The target is the epsilon chain of ATP synthase from Eubacteriales, a subunit of the enzyme's central stalk. The site lies on its beta strands and adjoining loops, with a helical region alongside.

Target sequence: MAEKSTNKVKFTVVTPYKNFFEKKVSSVILPTLDGEIGFMPGHTPLVLALKPGIVTVRIDDEISHFTVSEGYAEVGQHLVLAVCNAAESPEEIHVRWIREALDEANEDRKKILKIEDPDARAYALKEVDQKIARAKARIHLIELYGSDHQKERLVELELI

The starting design is a helical minibinder of 94 residues: MSKIVKEALKVFEKLEGKTNEEIVKIAKEEAEKLQKHIQKKKKNPDGPDSKETTKMIELWKTLVVVAAAAELGGTQKKLFKMLKKAKEKVKKKD

All structures and binding effects here are computed, not measured.

At the start, binder Trp60 rests against target Val14, Thr15, Pro16 and Val83. The binder's Gln35, Ile38, Gln39, Lys42, Asp49 and Ile57 gather around the target's Pro16–Tyr17 loop, and binder Asp46 forms a salt bridge with target Arg134. Each candidate is made from, and compared with, the best design so far, called the working design.

## Candidate 1: Lys93Gln

Lys93, in the binder's fourth helix, has no lasting contact with the target. The prediction flags Lys93Gln as probably indistinguishable from the working design. Glutamine finds no partner either, which likely explains why losing the charge matters so little here. Lys93 stays.

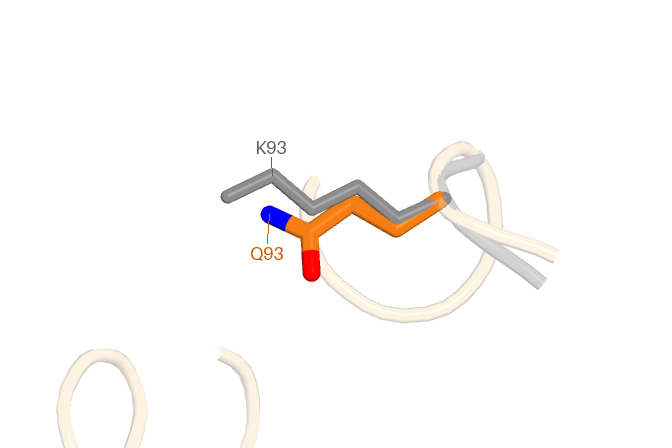
Lys93Gln, with the old binder laid onto the new pose, the old side chain gray and the new one orange; target residues, blue in close-ups, are too distant to appear. Here and below, any dashes link polar atoms that lie close in one sampled model; only those that persist from model to model count as bonds in the text.

## Candidate 2: Ile57Gln and Gly74Glu

Binder Ile57, in the third helix, leans on target Pro16, while Gly74 sits in a loop without a steady partner. It would seem that the pair leaves predicted affinity lower, and neither is kept.

Gln57 still touches Pro16 and adds a hydrogen bond to target Tyr17; Glu74 engages nothing. Partly burying an amide may cost more than that bond repays, or the loop may need glycine's flexibility.

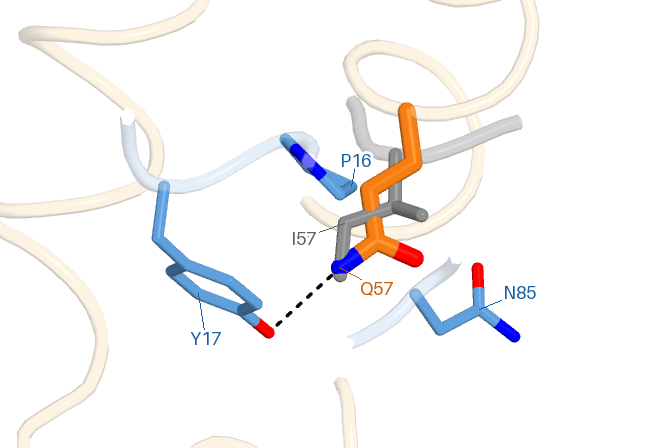
Ile57Gln beside target Pro16, Tyr17 and Asn85.

## Candidate 3: Ile38Arg and Ala69Lys

Ile38, in the binder's second helix, lies against target Pro16 and Tyr17, and Ala69, in the third, grazes target Glu74. With both substitutions, the binder is predicted to bind more loosely, so they are dropped.

Arg38 contacts and hydrogen-bonds to Tyr17 but leaves Pro16, while Lys69 forms a salt bridge with Glu74. Plausibly the new polar contacts cannot replace nonpolar cover on the proline, though either substitution could be responsible.

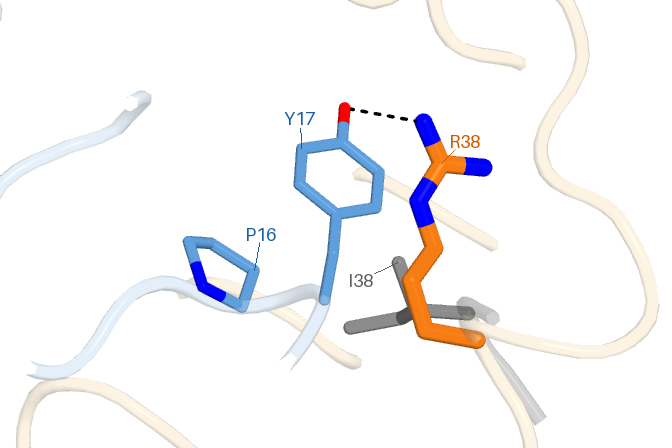
Ile38Arg with target Pro16 and Tyr17.

## Candidate 4: Lys42Trp

Lys42 reaches from a binder loop to target Tyr17. Modelled binding after Lys42Trp is better than that of the working design, and the substitution is carried forward.

Trp42 spreads over target Pro16, Tyr17 and Asn85, with a backbone hydrogen bond to Tyr17. The binder also resettles: its Gln35 and Gln39 bond to the Pro16 backbone and its Asp46 gains a backbone hydrogen bond with Arg134, while Gln35 gives up contacts with target Thr15, Lys18 and Asn19. A broad indole probably suits the proline and tyrosine rings better than a flexible lysine does, and the new seating may contribute.

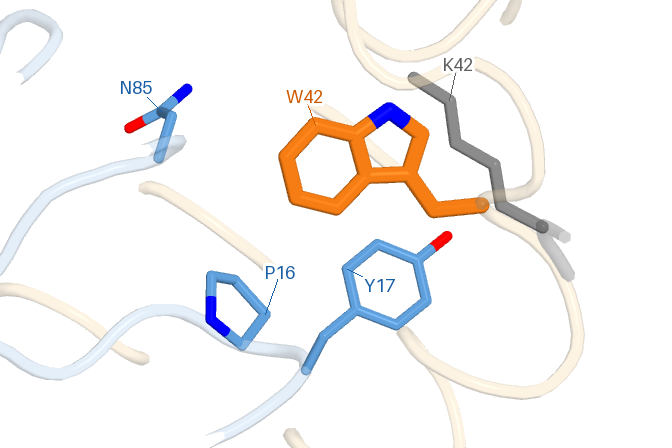
Lys42Trp with target Pro16, Tyr17 and Asn85, the old binder laid onto the new pose.

## Candidate 5: Asp49Glu and Glu58Ala

The binder's loop residue Asp49 now has no steady contact, while Glu58, in the third helix, hydrogen-bonds to target Tyr72. Once these substitutions are made, the binder is expected to hold the target more loosely. Both are discarded.

Neither new side chain engages the target, and the bonds to the Pro16 backbone disappear, as does Trp42's contact with Asn85. Losing the Tyr72 bond is a likely cause, although this pair cannot isolate it.

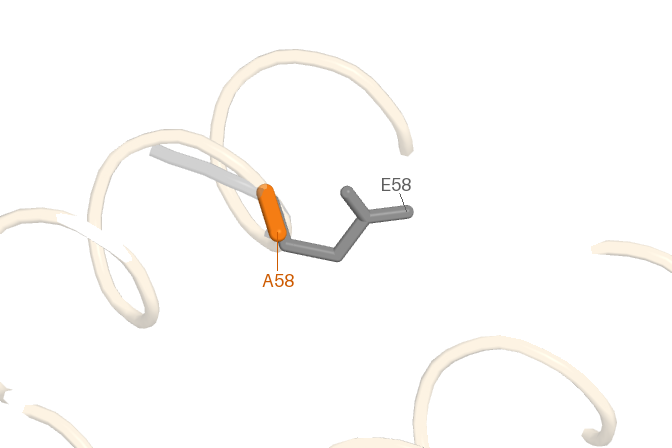
Glu58Ala, the old binder laid onto the new pose, with no target residue near enough to draw.

## Candidate 6: Val65Ile

Val65, in the binder's third helix, sits on the target's strand residues Tyr72 and Val83. Carrying Val65Ile, the binder forms a computed interaction stronger than that of the working design, which it replaces.

Ile65 keeps those partners and extends to target Ala73 and Glu74. The extra carbon probably fills spare room while preserving valine's branched shape. Elsewhere, binder Lys93 gains a salt bridge with target Glu127.

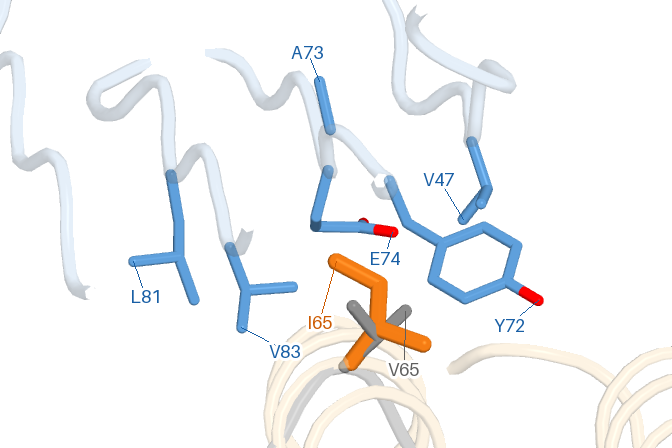
Val65Ile among target Val47, Tyr72, Ala73, Glu74, Leu81 and Val83.

## Candidate 7: Glu58Asp

This substitution shortens the binder side chain that hydrogen-bonds to target Tyr72. The prediction flags Glu58Asp as probably far looser than the working design, so Glu58 stays.

Asp58 makes no lasting contact, and the bonds to the Pro16 backbone go again. Since the charge is unchanged, reach seems to be what matters, which also fits the alanine result.

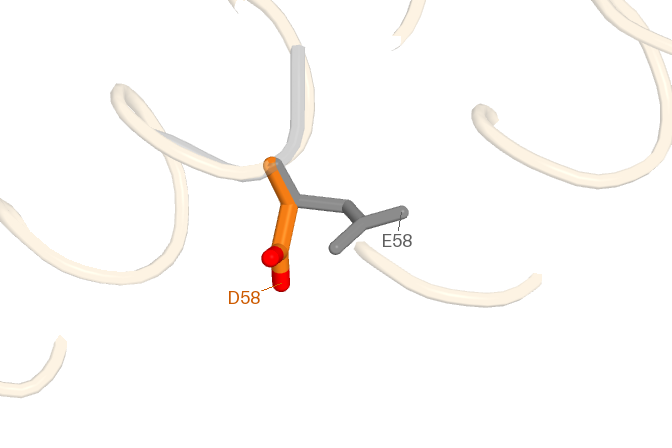
Glu58Asp, the old binder laid onto the new pose, with no target residue in drawing range.

## Candidate 8: Lys61Ile and Ala68Pro

Both positions lie in the binder's third helix. Lys61 runs across target Tyr72, Val83 and Cys84 and hydrogen-bonds to Asn85, while Ala68 touches target Glu74. It would seem that the pair leaves predicted affinity much lower, and it is set aside.

The binder can no longer be placed reliably, so there are no new contacts to interpret. Proline may disrupt the helix, and isoleucine cannot make lysine's hydrogen bond; their shares of the loss are unknown.

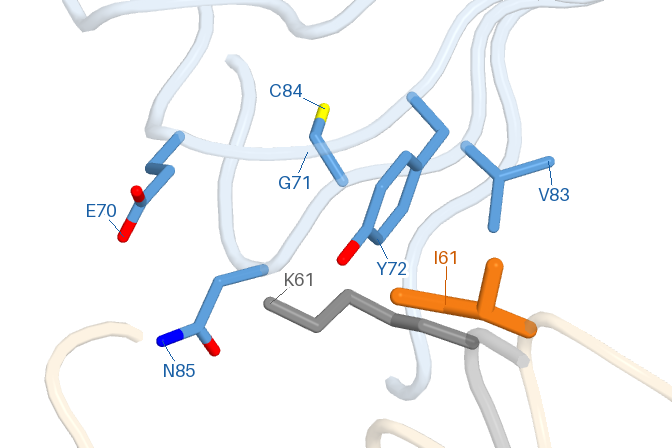
Lys61Ile with target Glu70, Gly71, Tyr72, Val83, Cys84 and Asn85.

## Candidate 9: Trp42Arg

Binder Trp42 covers target Pro16, Tyr17 and Asn85. With Trp42Arg, the binder is modelled as binding more loosely, and tryptophan is retained.

Arg42 touches and hydrogen-bonds to Tyr17 alone. The binder moves, losing its bonds to the Pro16 backbone and to Tyr72, and its Lys28 approaches the like-charged target Lys10. Arginine, like lysine, apparently lacks the broad nonpolar face that suits this loop.

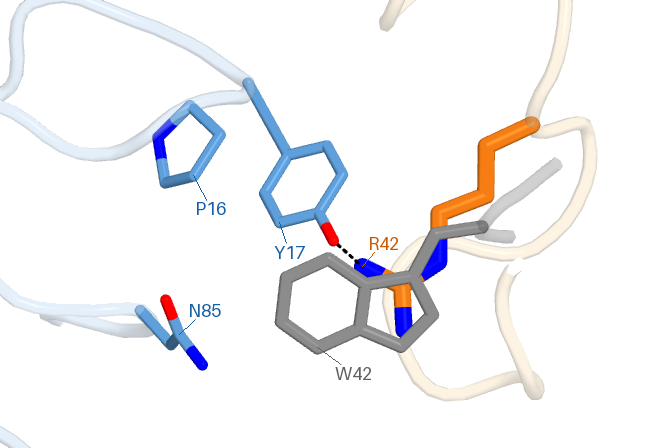
Trp42Arg beside target Pro16, Tyr17 and Asn85.

## Candidate 10: Ala68Leu

The small binder residue Ala68 rests against target Glu74. Predicted binding after Ala68Leu is far worse than that of the working design, which keeps alanine.

Leu68 reaches target Leu79 and Leu81 as well as Glu74, but the binder shifts, losing the Pro16 backbone bonds and Trp42's contact with Asn85. The larger side chain probably acts as a wedge, gaining local contact at the expense of the overall fit.

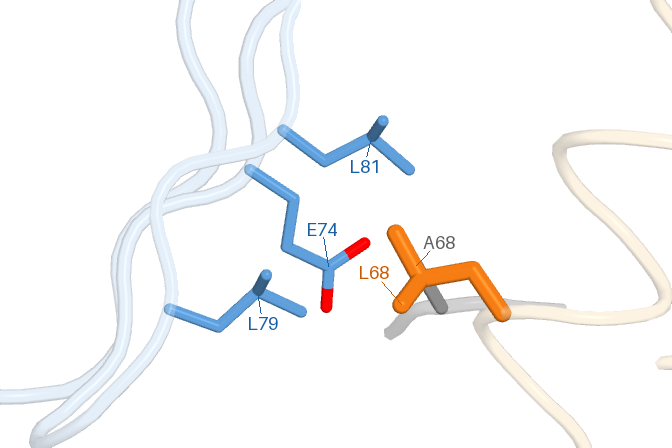
Ala68Leu against target Glu74, Leu79 and Leu81.

## Candidate 11: Lys55Gln and Leu72Asp

In the binder's third helix, Lys55 has no steady partner and Leu72 touches target Glu74 and Leu79. Once both are substituted, the binder is predicted to bind more tightly, and this becomes the working design.

The contacts do not explain the gain. Gln55 stays unengaged, while Asp72 loses Leu79 and puts a negative charge against Glu74. Neither substitution can be credited alone.

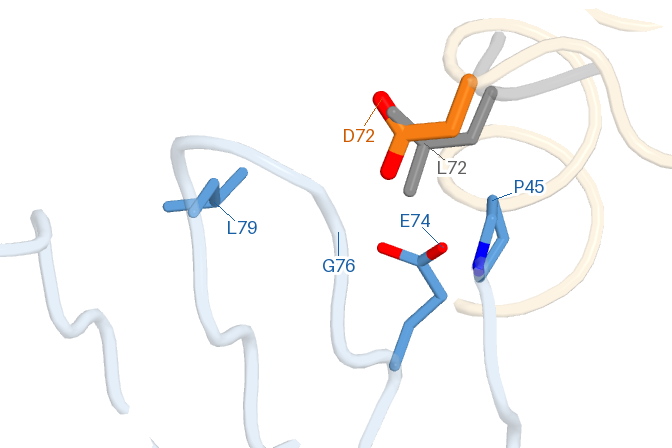
Leu72Asp near target Pro45, Glu74, Gly76 and Leu79.

## Candidate 12: Ile65Leu

Binder Ile65 now contacts target Val47, Tyr72, Ala73, Glu74 and Val83. Carrying Ile65Leu, the binder forms a modelled interaction weaker than that of the working design, so isoleucine remains.

Leu65 keeps Tyr72 and Val83 and picks up target Leu81, but leaves Val47, Ala73 and Glu74. The side chains are the same size, so the position of the branch probably decides the fit.

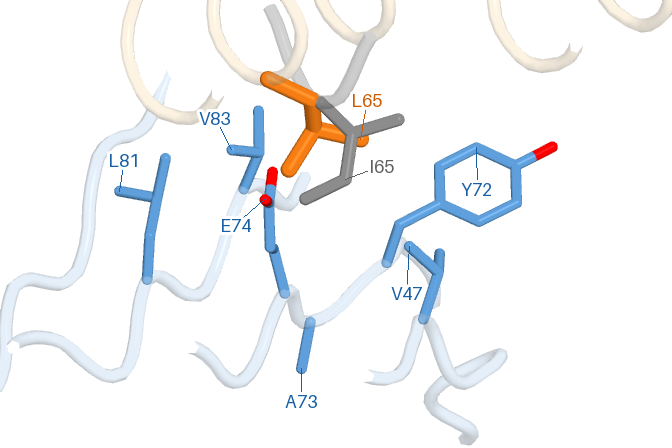
Ile65Leu among target Val47, Tyr72, Ala73, Glu74, Leu81 and Val83.

## Candidate 13: Trp60Val

Trp60, in the binder's third helix, spans target Val14, Thr15, Pro16 and Val83. The prediction flags Trp60Val as probably much looser than the working design, and it is rejected.

Val60 reaches only Pro16, and the binder shifts and loses its bonds to that residue's backbone. Valine appears too small to bridge the target's loop and strands.

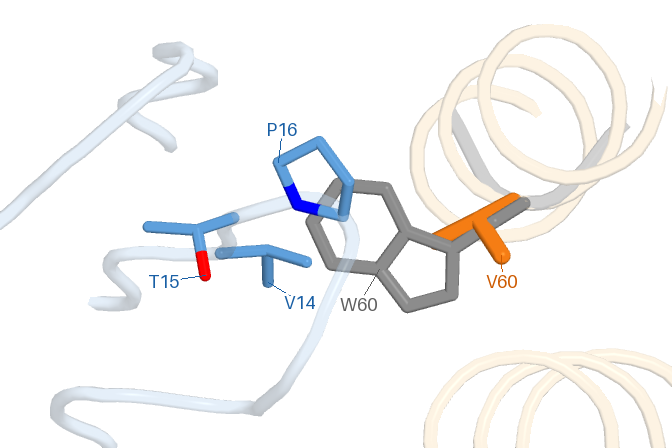
Trp60Val with target Val14, Thr15 and Pro16, the old binder laid onto the new pose.

## Candidate 14: Ala69Arg

Binder Ala69 just brushes target Val47 and Glu74. It would seem that Ala69Arg leaves computed affinity lower, so alanine stays.

Arg69 lies against Glu74 and forms a salt bridge with it. Binder Asp46 and Asp49 gain bridges to target Arg134 and Lys131, while Lys93 loses its bridge to Glu127. The contacts alone do not explain the decline. Confining and desolvating a long charged side chain may outweigh the pairing, which would also fit the earlier candidate with lysine here.

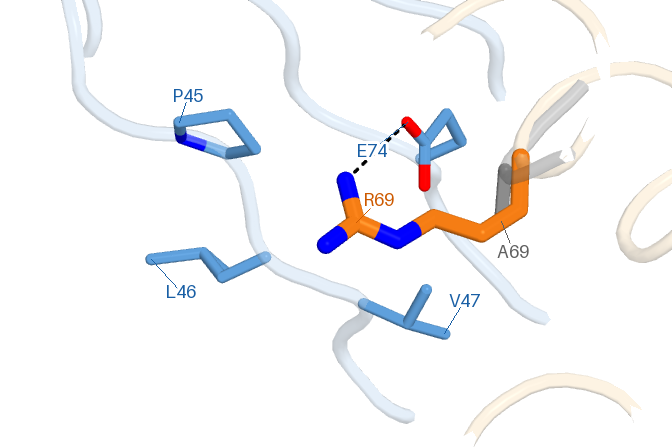
Ala69Arg near target Pro45, Leu46, Val47 and Glu74.

## Candidate 15: Ile57Gln and Asp72Leu

Binder Ile57 leans on target Pro16, and binder Asp72 sits against target Glu74. With this pair of substitutions, the binder is predicted to bind far more loosely, and neither is kept.

Gln57 leaves Pro16 and hydrogen-bonds to target Asn85, which loses its bond to binder Lys61. Leu72 touches Glu74 without the charge repulsion. Both candidates containing Ile57Gln fare worse, which casts suspicion on it, but it is never tested alone and restoring leucine may also contribute.

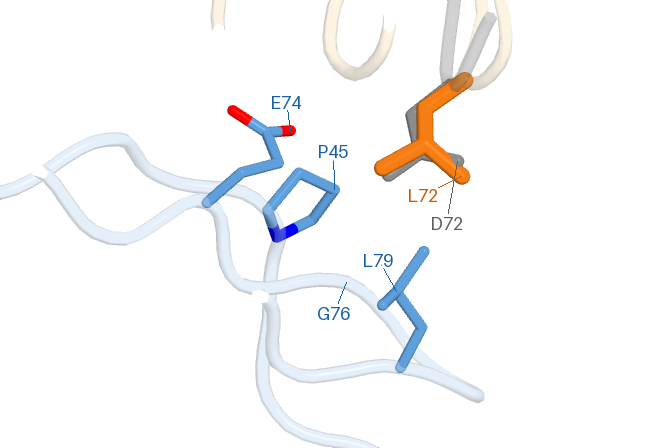
Asp72Leu near target Pro45, Glu74, Gly76 and Leu79.

## What this target wants

The best design is candidate 11, which carries Lys42Trp, Lys55Gln, Val65Ile and Leu72Asp and is predicted to bind far better than the start.

Final sequence: MSKIVKEALKVFEKLEGKTNEEIVKIAKEEAEKLQKHIQKKWKNPDGPDSKETTQMIELWKTLVIVAAAAEDGGTQKKLFKMLKKAKEKVKKKD

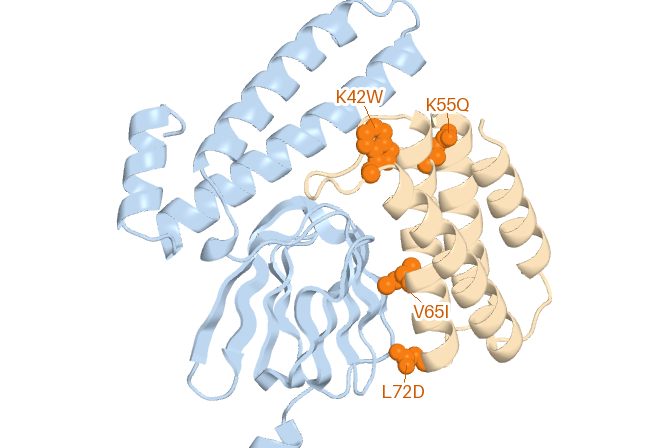
The final complex, with the target pale blue, the binder pale orange and side chains that differ from the start as orange spheres.

Around the target's Pro16–Tyr17 loop, the predictions favor large aromatic side chains, with tryptophan at binder positions 42 and 60. Isoleucine looks preferable at 38 and 57, though that evidence comes from paired substitutions. Hydrogen bonds from binder Gln35 and Gln39 to the Pro16 backbone accompany the favored seating and vanish in several poorer candidates.

On the target's strands, the predictions favor exact length and shape: isoleucine at binder position 65, a glutamate at 58 that reaches target Tyr72, and a small alanine at 68. Binder Lys61, which bonds to target Asn85 and the Glu70 backbone, appears worth keeping. Binder Gln55 and Asp72 are supported only as a pair.

The predictions argue against shrinking the aromatic residues, adding bulk or probably proline at 68, and placing long positive side chains at 69. A new salt bridge or hydrogen bond does not by itself mean better predicted binding on this target.